# Mutating a nanobody against a Pseudomonas RHS repeat protein

The target is an RHS repeat protein from the Pseudomonas fluorescens group: MLLIHPDKTEEHLKRDAEGRLLTHIDALRQRIAWHYNEAGLIQQRLDANGTTLDYRWDRLGQLIELRNENNSSARFKYDPAGRLTDAPP

The starting nanobody, numbered sequentially along its chain: EVQLQASGGGLVQAGGSLRLSCAASGSSFYYANWAWYRQSPGKERELVAKSQGRNTEYADSVKGRFTISNDAAKNTVDLQMNSLKPEDTAVYYCNARIIDLSTPSAGLEDVWGQGTQVTVSS

All structures and effects on binding described here are computed, not measured.

## R54S

After R54S, the binder likely binds more loosely. In CDR2, Arg54 forms a salt bridge with the target's Glu18, lies against Ala39 and Gly40, and makes a backbone hydrogen bond with Ala39. The serine variant cannot be placed reliably on the target, perhaps because so short a side chain covers too little of this loop. The starting design remains the running best.

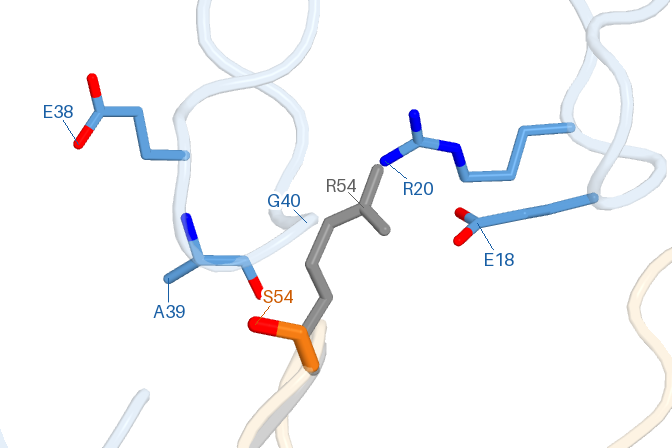
R54S overlaid on the earlier pose near Glu18, Ala39 and Gly40, with the old side chain gray, the new one orange and target residues blue. Only one of the repeated predictions is pictured each time, with dashes for its possible hydrogen bonds; some don't hold up in repeat predictions, and the text doesn't count them.

## G53K + R97K

Modelling G53K + R97K indicates impaired binding. Gly53 in CDR2 only grazes target residues Ala39 to Leu41, while Arg97 in CDR3 hydrogen-bonds to the backbone of the target's Gly82. No dependable complex emerges. Lysine might crowd the first site or fail to reproduce the bond at the second, and neither mutation is kept.

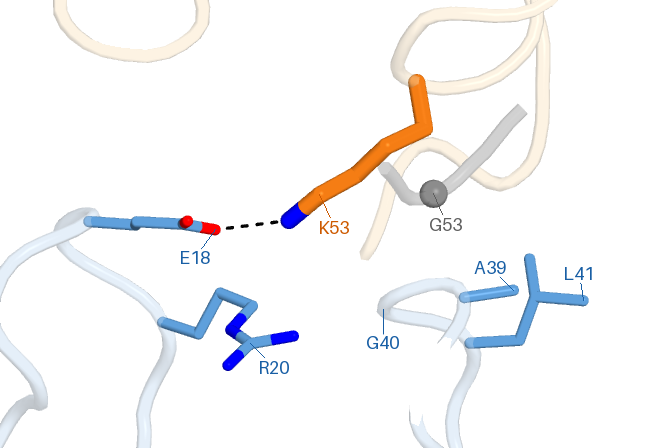
G53K beside the target's Ala39, Gly40 and Leu41.

## A106F

A106F is predicted to produce tighter binding. Ala106 in CDR3 hardly reaches the target's Leu66, whereas phenylalanine spreads across Leu53, Leu66, Asn68, Ser72, Ser73 and Ala74. The binder's Pro104 also gains contact with Thr51, although its Thr103 loses a backbone hydrogen bond to Arg45. The ring probably buries a partly hydrophobic surface that alanine leaves uncovered. This variant becomes the running best.

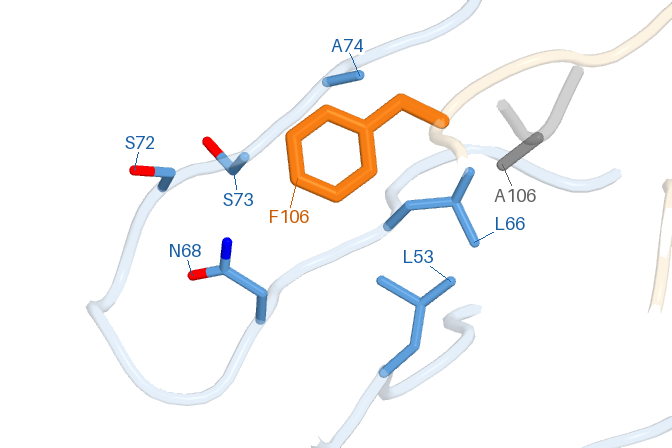
A106F among the target's Leu53, Leu66, Asn68 and Ser72 to Ala74.

## R54F

For R54F, the predicted outcome is essentially no change in affinity. Phenylalanine gives up the salt bridge to the target's Glu18 and a hydrogen bond to the Glu38 backbone, but removes a positive charge near Arg20. It rests on Glu38, Ala39 and Gly40 and preserves the backbone bond with Ala39. Set beside R54S, this suggests that bulk can substitute for charge here. The running best keeps Arg54.

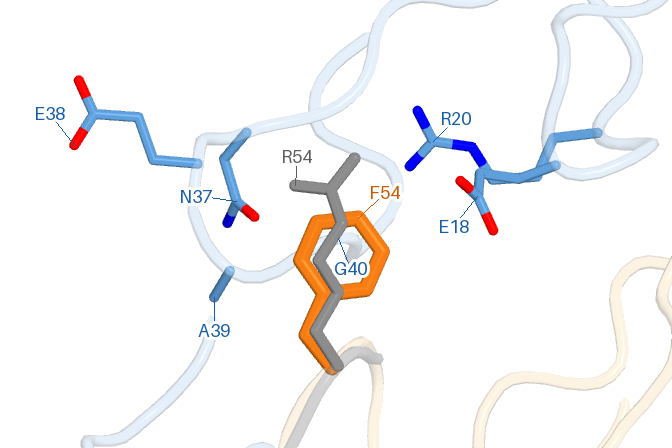
R54F with the target's Glu18, Arg20 and Asn37 to Gly40.

## S102E

S102E is expected to leave the nanobody an about equally good binder. Serine and glutamate at this CDR3 position both hydrogen-bond to the target's Arg45 through their backbone, which may explain why the side chain matters little. Ser102 stays.

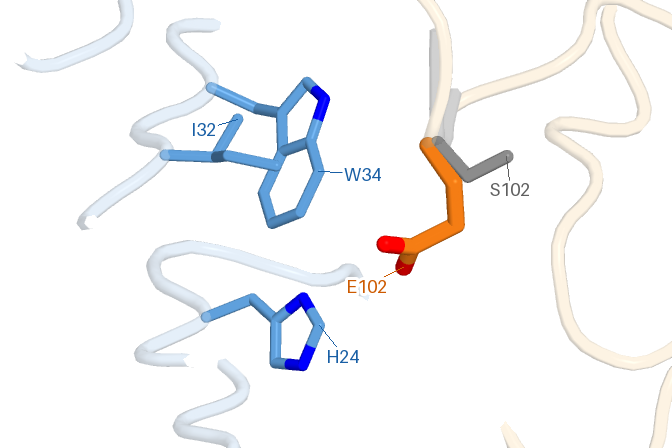
S102E near the target's His24, Ile32 and Trp34.

## Y30R + L108D

Evaluating Y30R + L108D suggests far better binding. Locally, both mutations remove contacts. Tyr30 in CDR1 lies against the target's Tyr36, Ile42 and Trp57 and bonds to the Ile42 backbone, whereas arginine merely brushes Leu21. Leu108 in CDR3 meets the target's Leu63 and Phe76, whereas aspartate scarcely reaches Leu63. The binder also loses contact between its Ala32 and Trp57, and the bond from its Arg97 to Gly82.

However, the binder's Phe29 now settles against Leu21, His24 and Trp34, and its Tyr31 occupies much of the patch that Tyr30 vacates. A better-fitting arrangement of CDR1 is a plausible explanation, although neither mutation is tested alone. Both enter the running best.

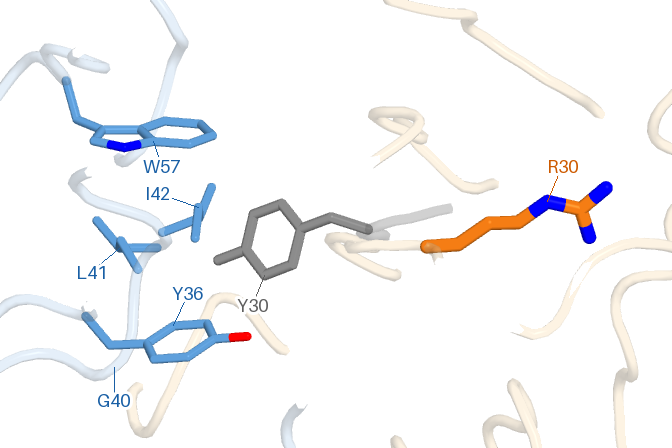
Y30R with the target's Tyr36, Ile42 and Trp57.

## Y31L + F106S

After Y31L + F106S, the binder likely binds much more loosely. Two rings disappear together: Tyr31 in CDR1, which covers the target's Tyr36, Leu41, Ile42 and Trp57, and Phe106 in CDR3, which covers the patch around Leu53 and Leu66. The variant's position on the target becomes uncertain. Lost hydrophobic packing at either site could be responsible, and both aromatic residues are retained.

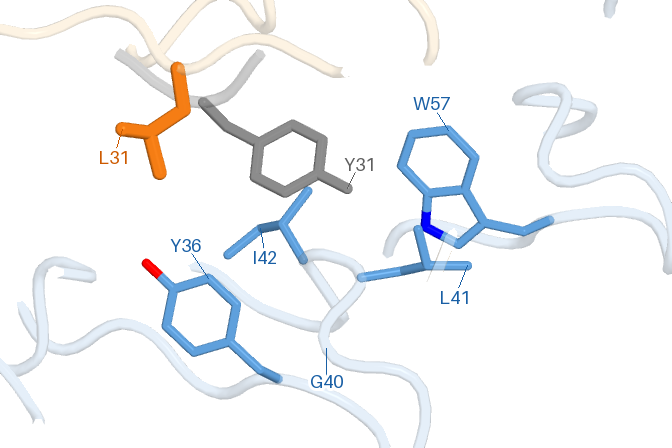
Y31L overlaid on the earlier pose beside the target's Tyr36, Leu41, Ile42 and Trp57.

## F106Y

The model reports severely impaired binding for F106Y. Phe106 fits against the target's Leu53, Leu66, Asn68, Ser73 and Ala74, yet adding one hydroxyl leaves no credible binding arrangement. The site may lack room at the tip of the ring, or may bury the hydroxyl without a hydrogen-bond partner. Phe106 stays.

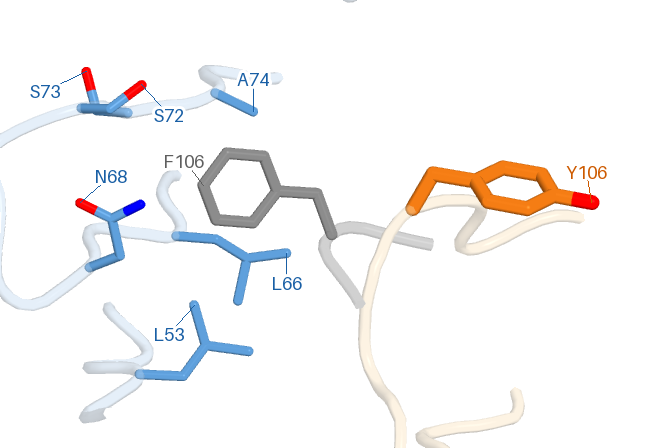
F106Y overlaid on the earlier pose near the target's Leu53, Leu66, Asn68 and Ala74.

## S28A

S28A produces weaker predicted binding. Serine and alanine at this CDR1 position both make only glancing contact with the target's Arg15 and Leu21, and the binder's Tyr31 even gains a hydrogen bond to the Ile42 backbone. The contacts do not explain the loss. The running best keeps Ser28.

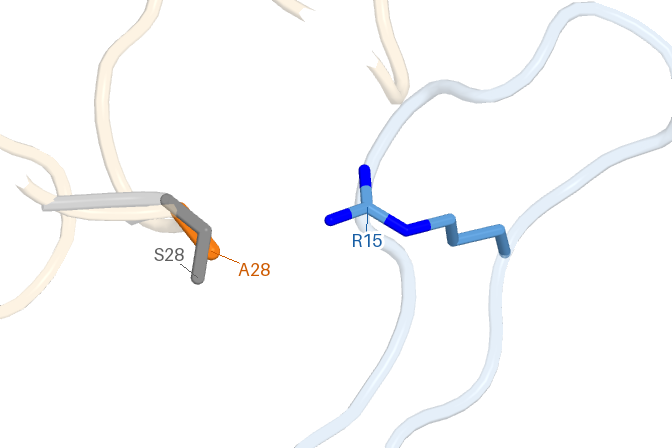
S28A beside the target's Arg15.

## R54Q + S105M

For R54Q + S105M, the predicted outcome is a large loss of affinity. Glutamine cannot form Arg54's salt bridge with the target's Glu18, and it lacks the broad ring of the tolerated phenylalanine. Methionine adds bulk in CDR3 where Ser105 just skirts the target's Leu53 and Leu66, and might crowd the neighbouring Phe106. With no trustworthy structure, the effects cannot be separated. Neither mutation is carried forward.

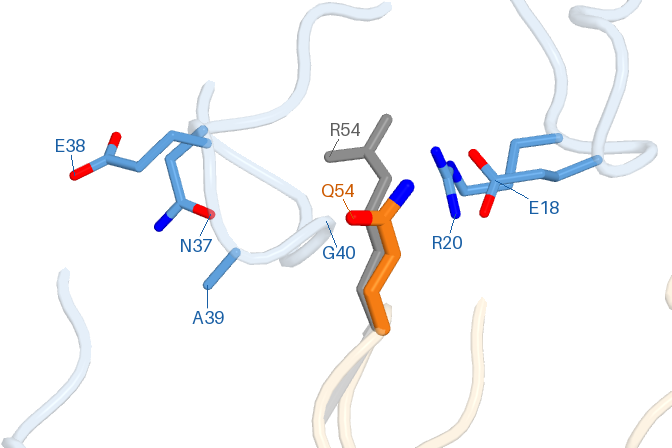
R54Q overlaid on the earlier pose near the target's Glu18, Arg20 and Glu38 to Gly40.

## Q52S + R54V

Q52S + R54V leaves the nanobody a much weaker binder in the model. Gln52 hydrogen-bonds to the target backbone at Leu60 and Gly61, and Arg54 reaches Glu18 and the Glu38 backbone. Shortening both CDR2 side chains plausibly puts these partners out of reach, though the modelled complex is too uncertain to confirm it. The running best is unchanged.

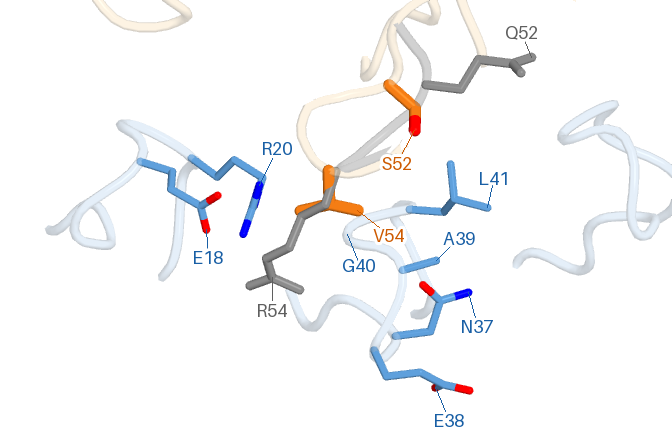
Q52S + R54V overlaid on the earlier pose, with the target's Glu18, Arg20 and Asn37 to Leu41.

## D108Q

Evaluating D108Q suggests better binding. Where aspartate hardly meets the target's Leu63, glutamine lies along Leu63 and Phe76 and hydrogen-bonds to Tyr78. The binder's Arg97 recovers its bond to the Gly82 backbone, and its Ile99 gains contact with Leu63. A longer, neutral side chain appears to suit this site, restoring the packing that leucine offers while adding a polar tip. This variant becomes the running best.

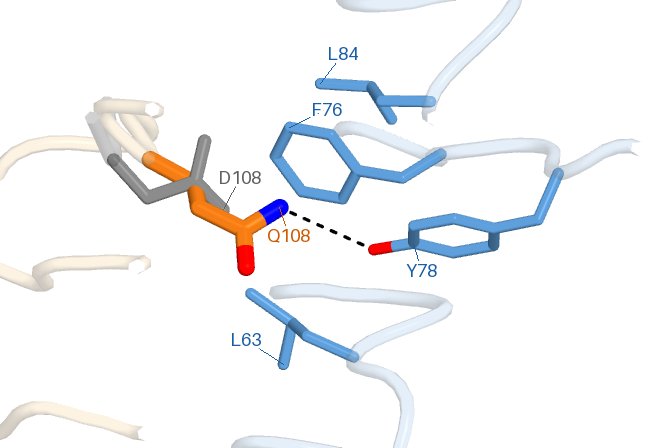
D108Q with the target's Leu63, Phe76, Tyr78 and Leu84.

## N55G

After N55G, the binder likely binds much as before. This CDR2 position is peripheral, with either residue only skimming the target's Ala39. Elsewhere, the binder's Tyr31 gains contact with Tyr36, while its Gln52 loses the bond to the Gly61 backbone. The asparagine side chain seems to contribute little, but with nothing gained, Asn55 stays.

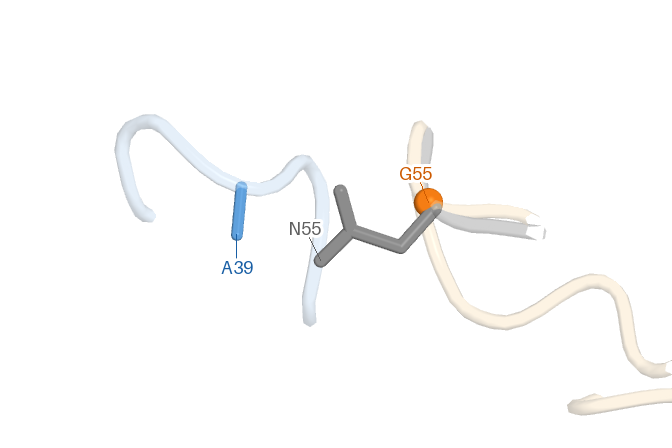
N55G beside the target's Ala39.

## L101I

Modelling L101I indicates essentially unaltered binding. Both leucine and isoleucine at this CDR3 position nestle against the target's Leu21, Trp34 and Ile42 and make backbone hydrogen bonds to Trp34 and Arg45. The binder's Tyr31 picks up Tyr36, and its Asn33 loses a bond to the Gly61 backbone. The site apparently accepts either branching pattern in a hydrophobic residue of this size. Leu101 is retained.

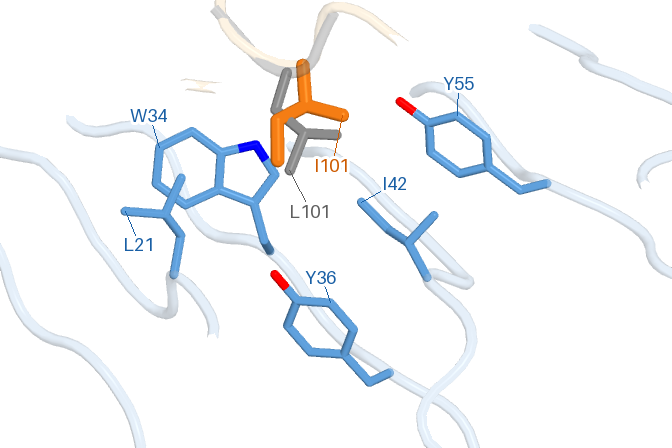
L101I among the target's Leu21, Trp34 and Ile42.

## L101D

L101D is predicted to produce far weaker binding. Aspartate keeps the backbone bond to the target's Arg45, touches Leu53 and hydrogen-bonds to Tyr55, but abandons Leu21, Trp34 and Ile42. The binder's Phe29 also loses His24, and its Ser102 and Pro104 lose their interactions with Arg45. A charged group is probably a poor match for this hydrophobic site, and the new hydrogen bond does not compensate. Leu101 stays.

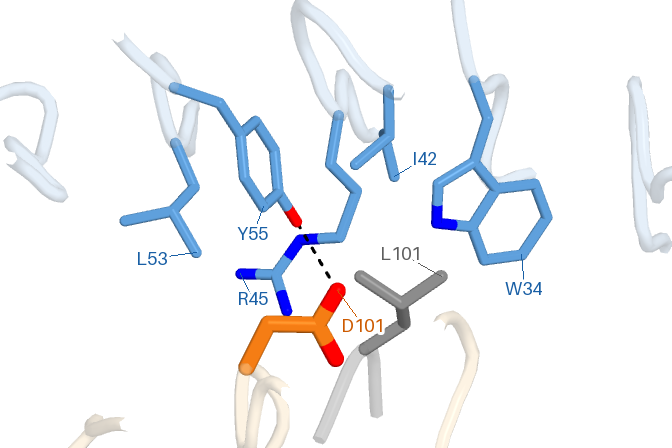
L101D, with the old binder overlaid on the new pose, near the target's Trp34, Arg45, Leu53 and Tyr55.

## G53S + I99G

For G53S + I99G, the predicted outcome is a steep loss of affinity. Glycine removes the CDR3 side chain that contacts the target's Tyr55, Trp57 and Leu63, while serine adds one in CDR2 beside Ala39 to Leu41. The model finds no convincing way to seat the variant. Lost packing, a more flexible CDR3 or crowding at position 53 could each contribute, and neither mutation is kept.

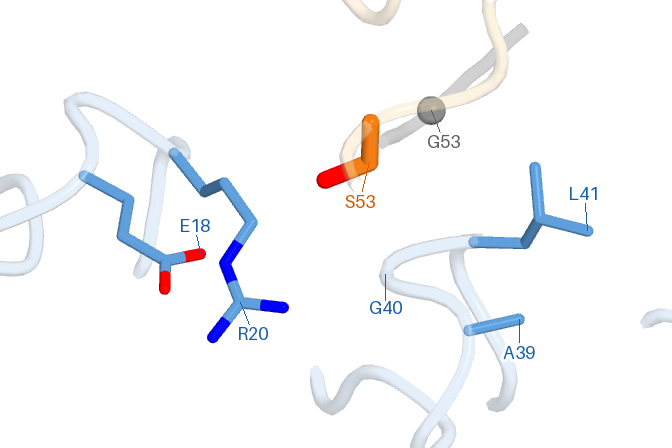
G53S beside the target's Ala39, Gly40 and Leu41.

## S28L + L101Y

S28L + L101Y is expected to leave the nanobody a far weaker binder. Leu28 in CDR1 makes only faint contact with the target's Arg15. Tyr101 in CDR3 preserves leucine's packing and backbone bonds and adds a hydrogen bond to the target's Tyr36, while the binder's Arg54 gains packing against Glu18. These contacts do not account for the decline. S28A also lowers predicted binding, so the tyrosine cannot be assumed responsible. The running best stands.

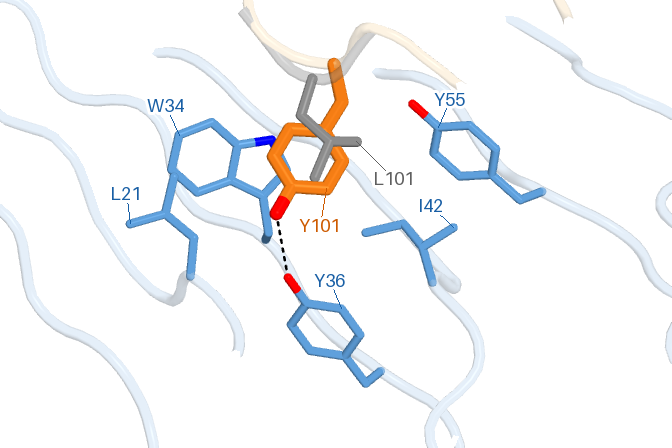
L101Y among the target's Leu21, Trp34, Tyr36 and Ile42.

## Y31G + F106I

Evaluating Y31G + F106I suggests much poorer binding. Glycine strips away the CDR1 ring that meets the target's Leu41, Ile42 and Trp57. Isoleucine keeps position 106 hydrophobic, but may be too short to span the surface from Leu53 to Ala74. No reliable complex results, and the loss cannot be assigned to either mutation. Neither is adopted.

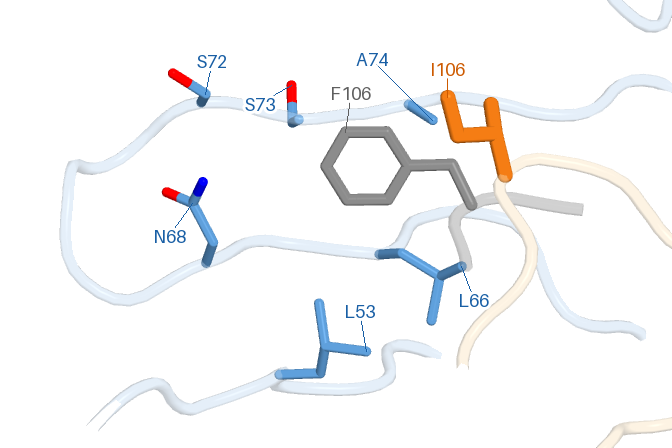
F106I among the target's Leu53, Leu66, Asn68 and Ser72 to Ala74.

## The resulting design

The best design overall carries Y30R + A106F + L108Q, with position 108 reached by way of aspartate. It is predicted to bind far better than the starting nanobody, and its interface is modelled with confidence.

Its sequence is: EVQLQASGGGLVQAGGSLRLSCAASGSSFRYANWAWYRQSPGKERELVAKSQGRNTEYADSVKGRFTISNDAAKNTVDLQMNSLKPEDTAVYYCNARIIDLSTPSFGQEDVWGQGTQVTVSS

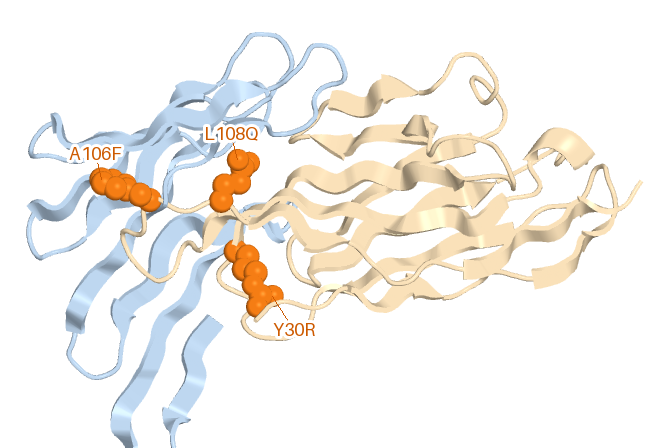
The final complex, with the target pale blue, the binder pale orange and side chains that differ from the start shown as orange spheres.

## What the target wants from a binder

The predictions favor hydrophobic coverage of the target's strands, much of it supplied by CDR3. Binder position 106 prefers phenylalanine over the patch around Leu53 and Leu66, and position 101 takes leucine or isoleucine against Leu21, Trp34 and Ile42. Ile99 covers Tyr55, Trp57 and Leu63. In CDR1, the favored arrangement has arginine at position 30, with Phe29 against Leu21, His24 and Trp34, and Tyr31 against Leu41, Ile42 and Trp57. Support for these CDR1 residues and Ile99 comes only from modelled contacts and paired mutations.

Around this core, the predictions favor polar groups that can reach their partners: the binder's Gln108 to Tyr78, and its Asn33, Gln52 and Arg97 to the target backbone. Binder residues 101 to 103 hold Arg45 through backbone bonds. Position 54 appears to need a large side chain, with arginine and phenylalanine about equal, while positions 55 and 102 tolerate the substitutions tried.

The clearest choices to avoid are tyrosine at 106, aspartate at 101 and serine at 54. The predictions also favor retaining Ser28, for reasons the contacts do not reveal, and caution against shrinking the hydrophobic side chains or enlarging Gly53, although those last changes are tested only in pairs.